Interviewer: The target is the acyl-CoA thioester hydrolase YbgC from Acetobacteraceae: MEHKIDFRIYYEDTDAGGVVYHARYLALAERARTEAIRAQGQAASDLLADYGLAFVVRHAAMDYRAPLRLDDIVCVTTRMTELGAASCRLVQDFHRVGADEAGADCGTLDVRLACIRAGDGRAARFPPRWRDLLRALVA

The starting binder is an antibody Fv: VH: QVQLVQSGAEVKKPGASVKVSCKASGYTFTKYNLHWVRQAPGQGLEWMGRIFPAAGSAKYAPRLQDRVTMTRDTSTSTVYMELSSLRSEDTAVYYCARFRIITKLNYWGQGTTVTVSS VL: DVVMTQSPLSLPVTLGQPASISCKSSQSLENDDVEGILHWFQQRPGQSPRRLIYKVSNRSSGVPDRFSGSGSGTDFTLKISRVEAEDVGVYYCMQGWYLPDTFGQGTRLEIK

Computed backbone of the complex, before any changes:
Amino acid sequence: MEHKIDFRIYYEDTDAGGVVYHARYLALAERARTEAIRAQGQAASDLLADYGLAFVVRHAAMDYRAPLRLDDIVCVTTRMTELGAASCRLVQDFHRVGADEAGADCGTLDVRLACIRAGDGRAARFPPRWRDLLRALVA
Amino acid sequence: QVQLVQSGAEVKKPGASVKVSCKASGYTFTKYNLHWVRQAPGQGLEWMGRIFPAAGSAKYAPRLQDRVTMTRDTSTSTVYMELSSLRSEDTAVYYCARFRIITKLNYWGQGTTVTVSS
Amino acid sequence: DVVMTQSPLSLPVTLGQPASISCKSSQSLENDDVEGILHWFQQRPGQSPRRLIYKVSNRSSGVPDRFSGSGSGTDFTLKISRVEAEDVGVYYCMQGWYLPDTFGQGTRLEIK
Repeated sequence: MEHKIDFRIYYEDTDAGGVVYHARYLALAERARTEAIRAQGQAASDLLADYGLAFVVRHAAMDYRAPLRLDDIVCVTTRMTELGAASCRLVQDFHRVGADEAGADCGTLDVRLACIRAGDGRAARFPPRWRDLLRALVA
Repeated sequence: QVQLVQSGAEVKKPGASVKVSCKASGYTFTKYNLHWVRQAPGQGLEWMGRIFPAAGSAKYAPRLQDRVTMTRDTSTSTVYMELSSLRSEDTAVYYCARFRIITKLNYWGQGTTVTVSS
Repeated sequence: DVVMTQSPLSLPVTLGQPASISCKSSQSLENDDVEGILHWFQQRPGQSPRRLIYKVSNRSSGVPDRFSGSGSGTDFTLKISRVEAEDVGVYYCMQGWYLPDTFGQGTRLEIK
């Protein structure tokens, strides 16, 4: 199931020229992933609080195709493309919300997350409830 | 102080529906799941499901999934549990509860008696 | 569904003596990386349930230290070191590892 969320681009997201700084895409993507999880009934902090586990980004590949500017509204979509025992891979697309029906394609993030034990950083398997939650995002 | 206050007792006929409310106070309503647990006379506890108020999303026990609906109203900090197509086996005390795996604190409503009789 | 089996179902105890309640699950409630999600609840006569123990061994707020929990995998135990009159009631274990959450049948503790 694909998740969508809109963000307004604020001055803090942009450089002096009003264009979104490339690293800010990763921050918006993380917020989108957090809200995708929340929509399934879990706060992002619950994995740590309940199990002593955390997500970490192991790999991120961002393809930038069109700029976002101050006051633009970007729709970030999130879908899971792979779900392993201790890792997952997501694709997140950035579309500027505009006058045309298709919107403008601004870029794509291919991200791999790992589940780790917060105490020692070792890889850990997802608990069954979290695996079921993440499975709901599989495209 | 955290409180969960439930609606009053209900008497229903088989085939009807019942909607029980649970009003929360003393904490940030949208931050915590609320669970519904029922207890038939002389029987143990049965988990029915839970709702996450921020999203309004719910997970249900599979045996009840086709008949139970959980909703919330964030403006009144109230969760609702509706059970349809009532049977005599649905006669029970229905509890709402707030609990999490890691917190020392847990809170239960006072219970709502639902009686299903011909 | 994970079946939770308690024993004994009825537990008469002399005041001041220890009590022990067993809870077994049909599937492991943990994996190699994460500790088990097993809770204990107490329901005194005429009252709503309350959680005594969360995550196997952690006491909830306001729970006396005479209550302790232990166990792992599929086998879990609740102990009361010295039973008091206020401990009369029904005790339930509950697993939160798999959906749906499931309770044991309950153990009725009585003073003999």

Where does it sit?

Designer: Across two stretches of the target, R38 to L53 and A124 to R129. Target residues have no prefix, H: and L: mark the binder's heavy and light chains, and numbering is sequential along each chain. CDR-H2 lies by R38 and G41, and CDR-H3 faces the acidic D46 and D50. CDR-L1 meets Y51 and R125, while CDR-L3 runs along P127, P128 and R129. All structures and effects on binding here are computed, not measured.

Interviewer: The first step is H:I102P, in CDR-H3, where the isoleucine rests against A49 and D50. Does the variant gain or lose affinity?

Designer: It is predicted to lose affinity. No reliable pose emerges, so I can only suggest that proline, which restricts the backbone and lacks an amide hydrogen, distorts the loop.

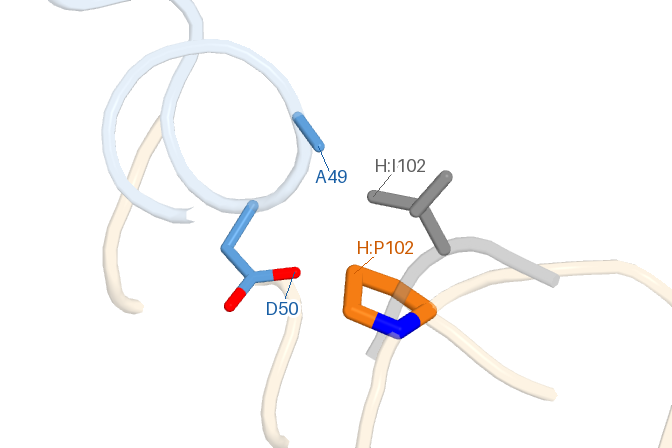
H:I102P laid onto the earlier design's pose, with the old side chain gray, the new one orange, and target residues A49 and D50 blue. In every panel, a dashed line is a polar contact in that particular model; a bond that most other predictions lack is treated as absent in the text.

Interviewer: In CDR-L3, L:W97 lies against Y51, P127 and P128. Is L:W97Y harmful or helpful?

Designer: Probably harmful, by the prediction. The variant's placement is uncertain. A smaller ring might cover that patch less well in this design, but there are no dependable contacts to confirm it.

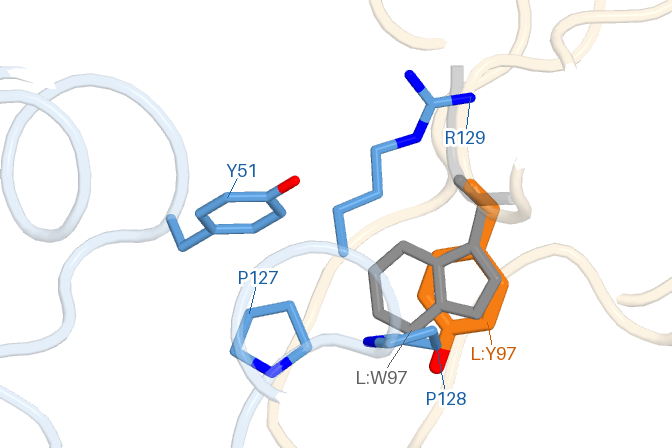
L:W97Y beside target residues Y51, P127, P128 and R129.

Interviewer: In CDR-H2, H:F52 leans on R38 and G41, while H:S57 grazes A39, Q40 and G41. Would H:F52Q with H:S57M outcompete the running best?

Designer: No, it is expected to lose, so the starting design stays. Its contacts can't be assigned with confidence. Removing the aromatic ring may cost packing, but either substitution could be responsible.

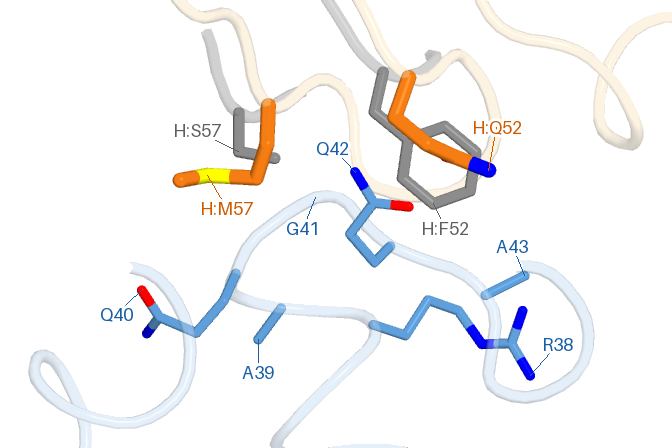
H:F52Q and H:S57M along target residues R38 to A43.

Interviewer: H:A54, in the same loop, makes no lasting contact with the target. Any binding penalty from H:A54D?

Designer: None; it's a predicted bonus, and this becomes the running best. The aspartate settles against R38 and forms a salt bridge with it, while H:F52 loses its contact there. Pairing the arginine's positive charge with a carboxylate seems worth more than the packing given up.

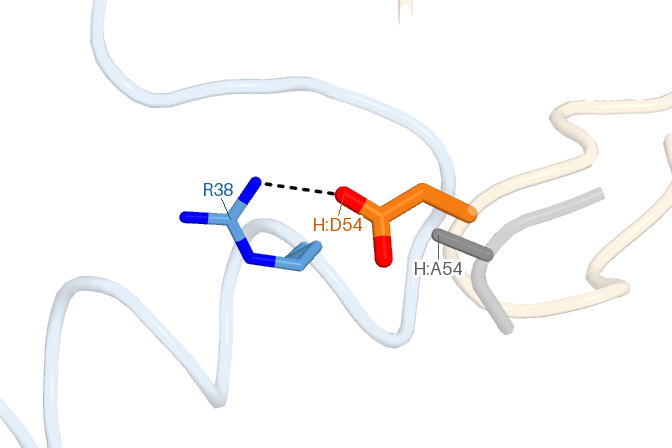
H:A54D beside target residue R38.

Interviewer: Back to H:I102, still against A49 and D50. Real talk, is H:I102N bad news for binding?

Designer: No, good news: modelled binding rises sharply, and the substitution is carried forward. Asparagine keeps contact with D50 and adds a hydrogen bond to the backbone of A49. It is close to isoleucine in length, but its amide can satisfy a polar backbone group that a hydrocarbon merely covers, which likely explains the gain.

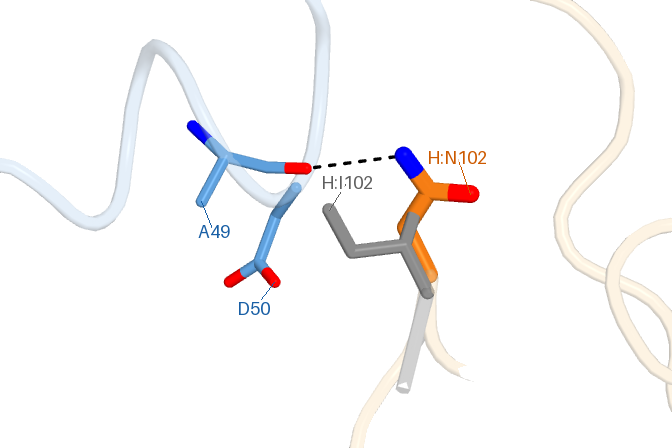
H:I102N with target residues A49 and D50.

Interviewer: L:G96, in CDR-L3, hydrogen-bonds to R129 through its own backbone. Tell me whether L:G96W gains or loses affinity.

Designer: It loses predicted affinity. The backbone bond survives and the tryptophan even adds packing against R129, so the contacts don't explain the loss. Perhaps so large a ring strains the loop.

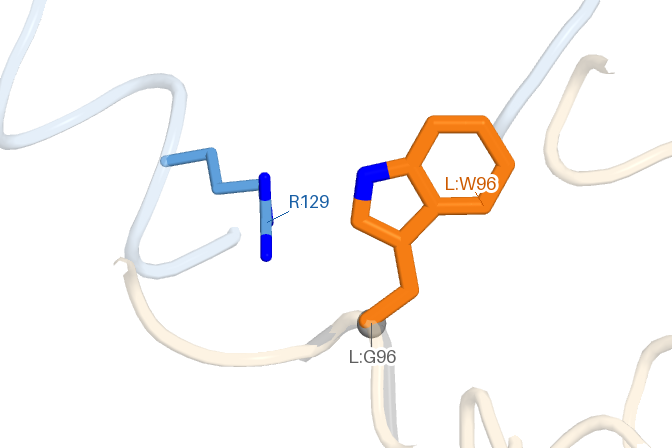
L:G96W next to target residue R129.

Interviewer: H:R100, in CDR-H3, now forms salt bridges with D46 and D50 and lies against the latter. Is H:R100Y harmful or helpful?

Designer: Harmful, the prediction says. Tyrosine only brushes the aspartates, and a hydrogen bond gained between L:K55 and the D50 backbone apparently doesn't compensate. This acidic patch seems to want a positive charge, which tyrosine can't supply.

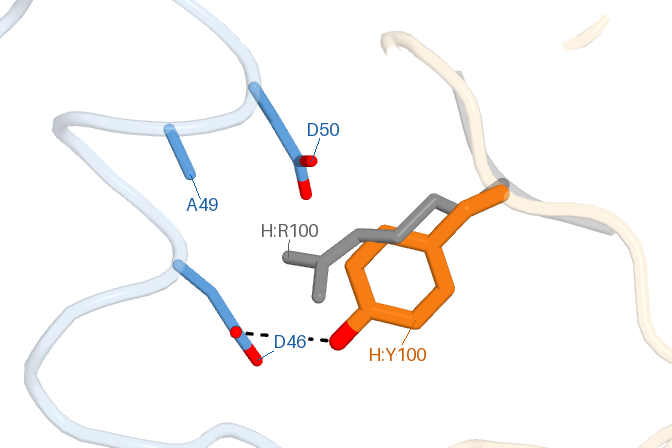
H:R100Y facing target residues D46, A49 and D50.

Interviewer: L:W97 currently covers P127 and P128. Would the L:W97M variant outcompete the running best?

Designer: No, in the model it would lose. Methionine holds on to P128 alone. L:V34 picks up P127 and L:L99 meets R129, but L:I37 comes away from Y51. Proline rings pair well with flat aromatic faces, and a flexible side chain may be a poor replacement.

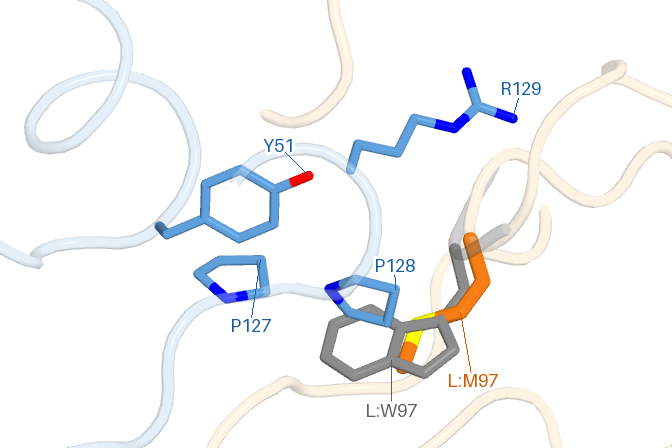
L:W97M among target residues Y51, P127, P128 and R129.

Interviewer: Take that same tryptophan on the prolines. Any binding penalty from L:W97Y, now on the current running best?

Designer: None predicted, and no bonus either, so tryptophan stays. Like methionine, tyrosine touches P128 and leaves P127 to L:V34, but here L:I37 isn't pulled from Y51. An aromatic ring may be enough in this design. Since the same substitution looks probably harmful in the starting one, tolerance may depend on the rest of the interface.

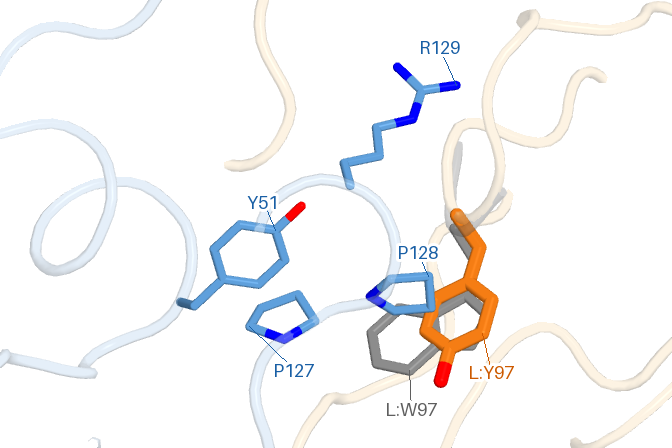
L:W97Y with target residues Y51, P127, P128 and R129.

Interviewer: Further along CDR-L3, L:L99 skims R129 and L:D101 forms a salt bridge with it. Is L:L99I plus L:D101Q bad news?

Designer: Yes, computed binding suffers. Isoleucine presses against R129, but glutamine hardly reaches it, and the backbone of L:Y98 loses its hydrogen bond to that arginine. The thinner polar network around R129 is a plausible cause, though neither substitution can be blamed individually.

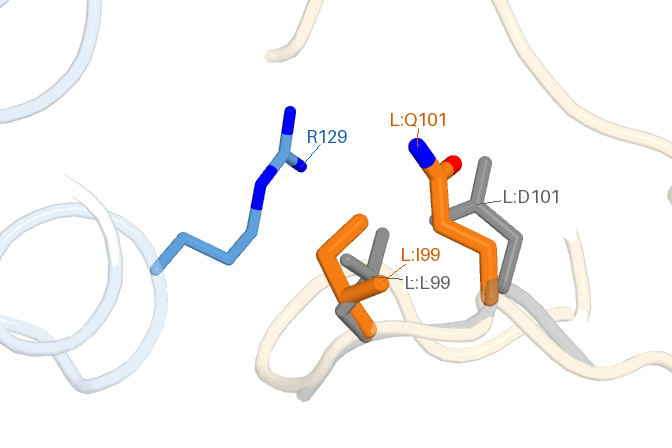
L:L99I and L:D101Q around target residue R129.

Interviewer: H:S57 now hydrogen-bonds to the G41 backbone, while H:L105, in CDR-H3, has no persistent target contact. Does H:S57A with H:L105D gain or lose affinity?

Designer: It gains predicted affinity, and both substitutions join the running best. Alanine gives up the hydrogen bond and just grazes A39, Q40 and G41, while the aspartate finds no stable partner on the target. The contacts don't account for the gain, and the credit belongs to the pair.

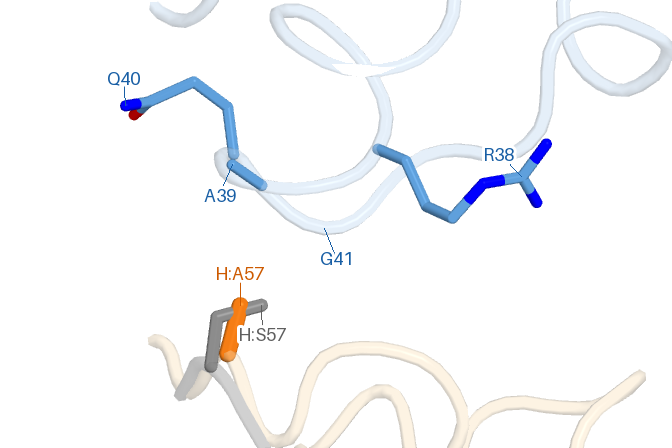
H:S57A near target residues R38, A39, Q40 and G41.

Interviewer: H:T103, also in CDR-H3, doesn't consistently touch the target. Is H:T103S harmful or helpful?

Designer: Neither, as modelled, and threonine stays. Serine doesn't engage the target either. It keeps the hydroxyl and drops a methyl group that presumably does little for the interface.

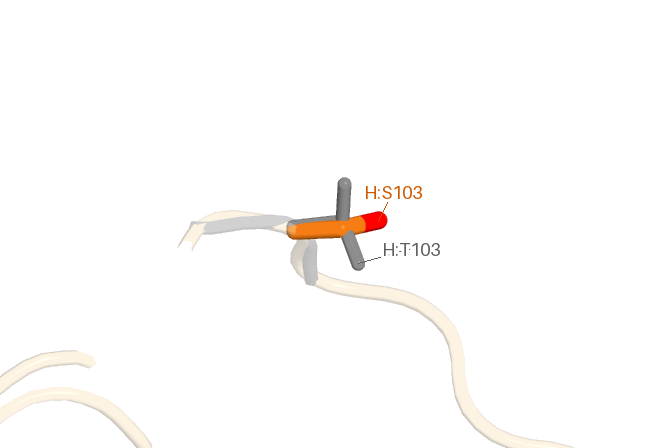
H:T103S, with no target residue close enough to be drawn.

Interviewer: L:G36, in CDR-L1, likewise lacks a regular contact. Would L:G36A outcompete the running best?

Designer: Plausibly not; the predictions look evenly matched, so glycine remains. Alanine makes no lasting contact, and L:W97 slips off P127 at no evident cost. There seems to be room for a methyl group, but no use for it.

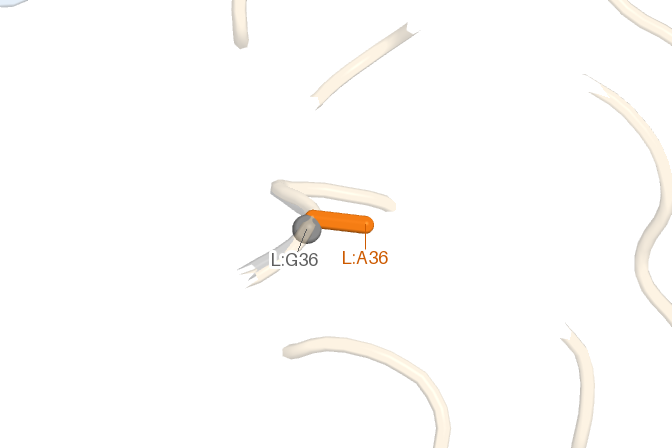
L:G36A, with no target residue near enough to show.

Interviewer: This step pairs H:R100Y with L:Y98I. The arginine bridges D46 and D50, while L:Y98, in CDR-L3, sits on P128 and bonds to R129 through its own backbone. Any binding penalty?

Designer: Yes, a large predicted penalty. H:Y100 lies against D50, but the salt bridges are gone. L:I98 keeps its predecessor's contacts. Elsewhere, L:K55 bonds to the D50 backbone, the L:W97 backbone bonds to R129, and L:L99 leans on R129, all without rescuing the variant. Lost charge pairing likely contributes, as with H:R100Y alone. The steeper drop suggests L:Y98I adds a cost that the contacts don't reveal.

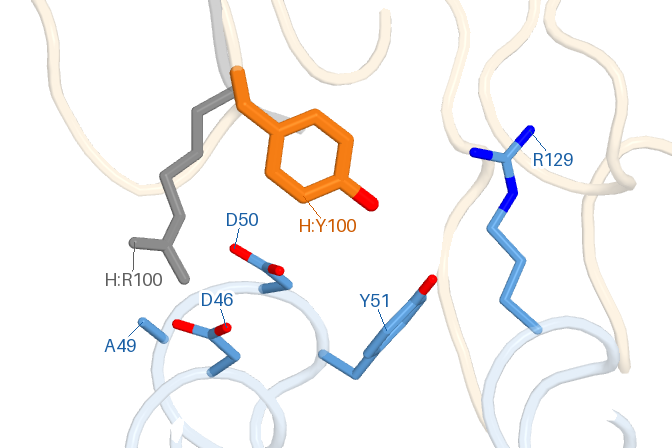
H:R100Y with target residues D46, A49, D50, Y51 and R129.

Interviewer: H:F52 now spreads over G41, Q42 and A43. Frankly, is H:F52D bad news for binding?

Designer: Yes, binding is expected to suffer. Aspartate retains only G41, and H:I101 loses its contact with Y51. This uncharged target loop seems to suit a broad ring better than a polar side chain, which also fits the earlier variant containing H:F52Q.

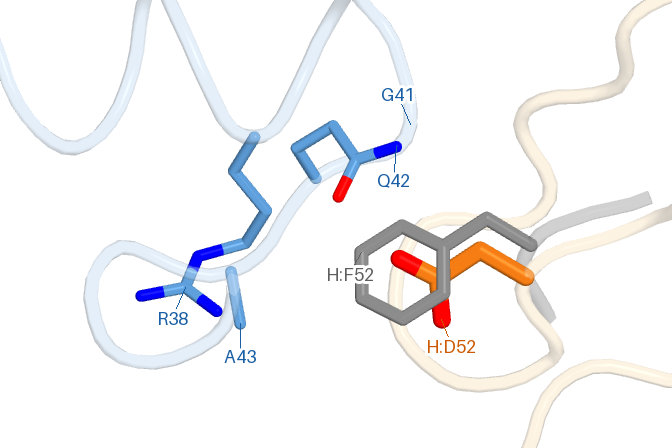
H:F52D beside target residues R38, G41, Q42 and A43.

Interviewer: L:G96 has its backbone bond to R129, which L:L99 only brushes. Tell me whether L:G96A with L:L99G gains or loses affinity.

Designer: Neither; predicted affinity is about unchanged, and the pair isn't kept. Alanine preserves the backbone bond, and glycine at L:99 stays at the fringe of R129. Together with the tryptophan result, that suggests L:96 accepts a small side chain but not a bulky one.

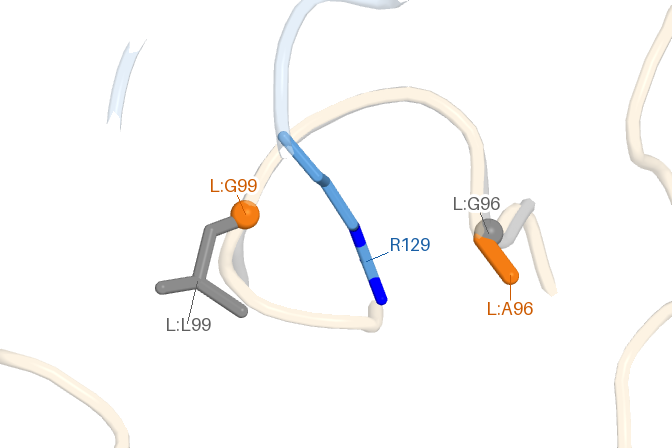
L:G96A and L:L99G near target residue R129.

Interviewer: L:D101 still has its salt bridge to R129. Is L:D101S harmful or helpful?

Designer: Neither, going by the prediction, so aspartate stays. Serine replaces the bridge with a hydrogen bond to R129. A well-placed polar contact may matter more here than charge, since the glutamine in the earlier pair scarcely meets the arginine.

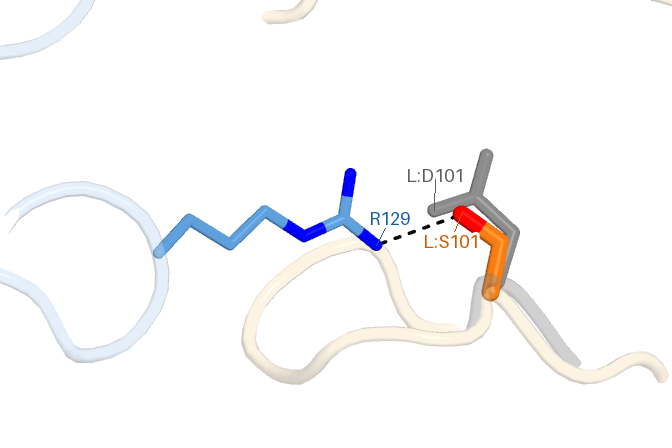
L:D101S beside target residue R129.

Interviewer: Which design comes out best overall?

Designer: The one carrying H:A54D, H:S57A, H:I102N and H:L105D, with the light chain unchanged. It is predicted to bind far better than the start, and its interface is modelled with confidence.

Its sequence is: VH: QVQLVQSGAEVKKPGASVKVSCKASGYTFTKYNLHWVRQAPGQGLEWMGRIFPDAGAAKYAPRLQDRVTMTRDTSTSTVYMELSSLRSEDTAVYYCARFRINTKDNYWGQGTTVTVSS VL: DVVMTQSPLSLPVTLGQPASISCKSSQSLENDDVEGILHWFQQRPGQSPRRLIYKVSNRSSGVPDRFSGSGSGTDFTLKISRVEAEDVGVYYCMQGWYLPDTFGQGTRLEIK

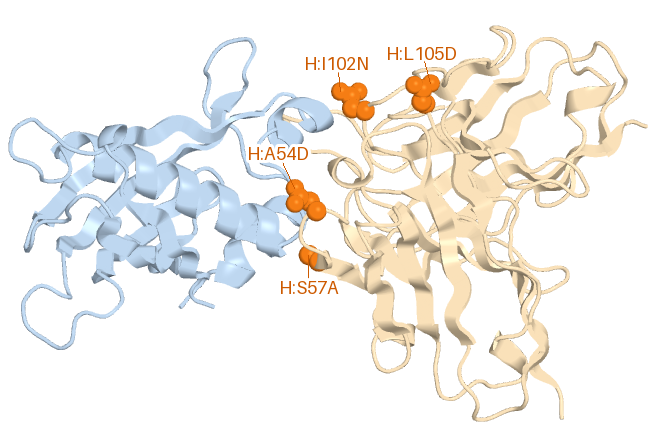
The whole final complex, with the target pale blue, the binder pale orange, and side chains that differ from the start as orange spheres.

Interviewer: So what does this target want from a binder?

Designer: On the heavy chain, the predictions favor matched charges: aspartate at H:54 for R38, and arginine at H:100 for D46 and D50. They strongly favor asparagine at H:102 to bond with the A49 backbone, and prefer phenylalanine at H:52 over the G41 to A43 loop. Alanine at H:57 and aspartate at H:105 are favored together, for reasons the contacts leave open.

On the light chain, they favor an aromatic ring at L:97 against the prolines, tryptophan being the safer choice. R129 is held by the backbones of L:96 and L:98 and by aspartate or serine at L:101. In the model, L:D32 and L:D33 also engage R125, while L:V34, L:I37 and H:I101 cover Y51, though no step varies those positions.

The predictions argue against proline at H:102, aspartate at H:52, methionine at L:97, bulk at L:96, and trading the H:100 arginine for tyrosine, especially alongside L:Y98I.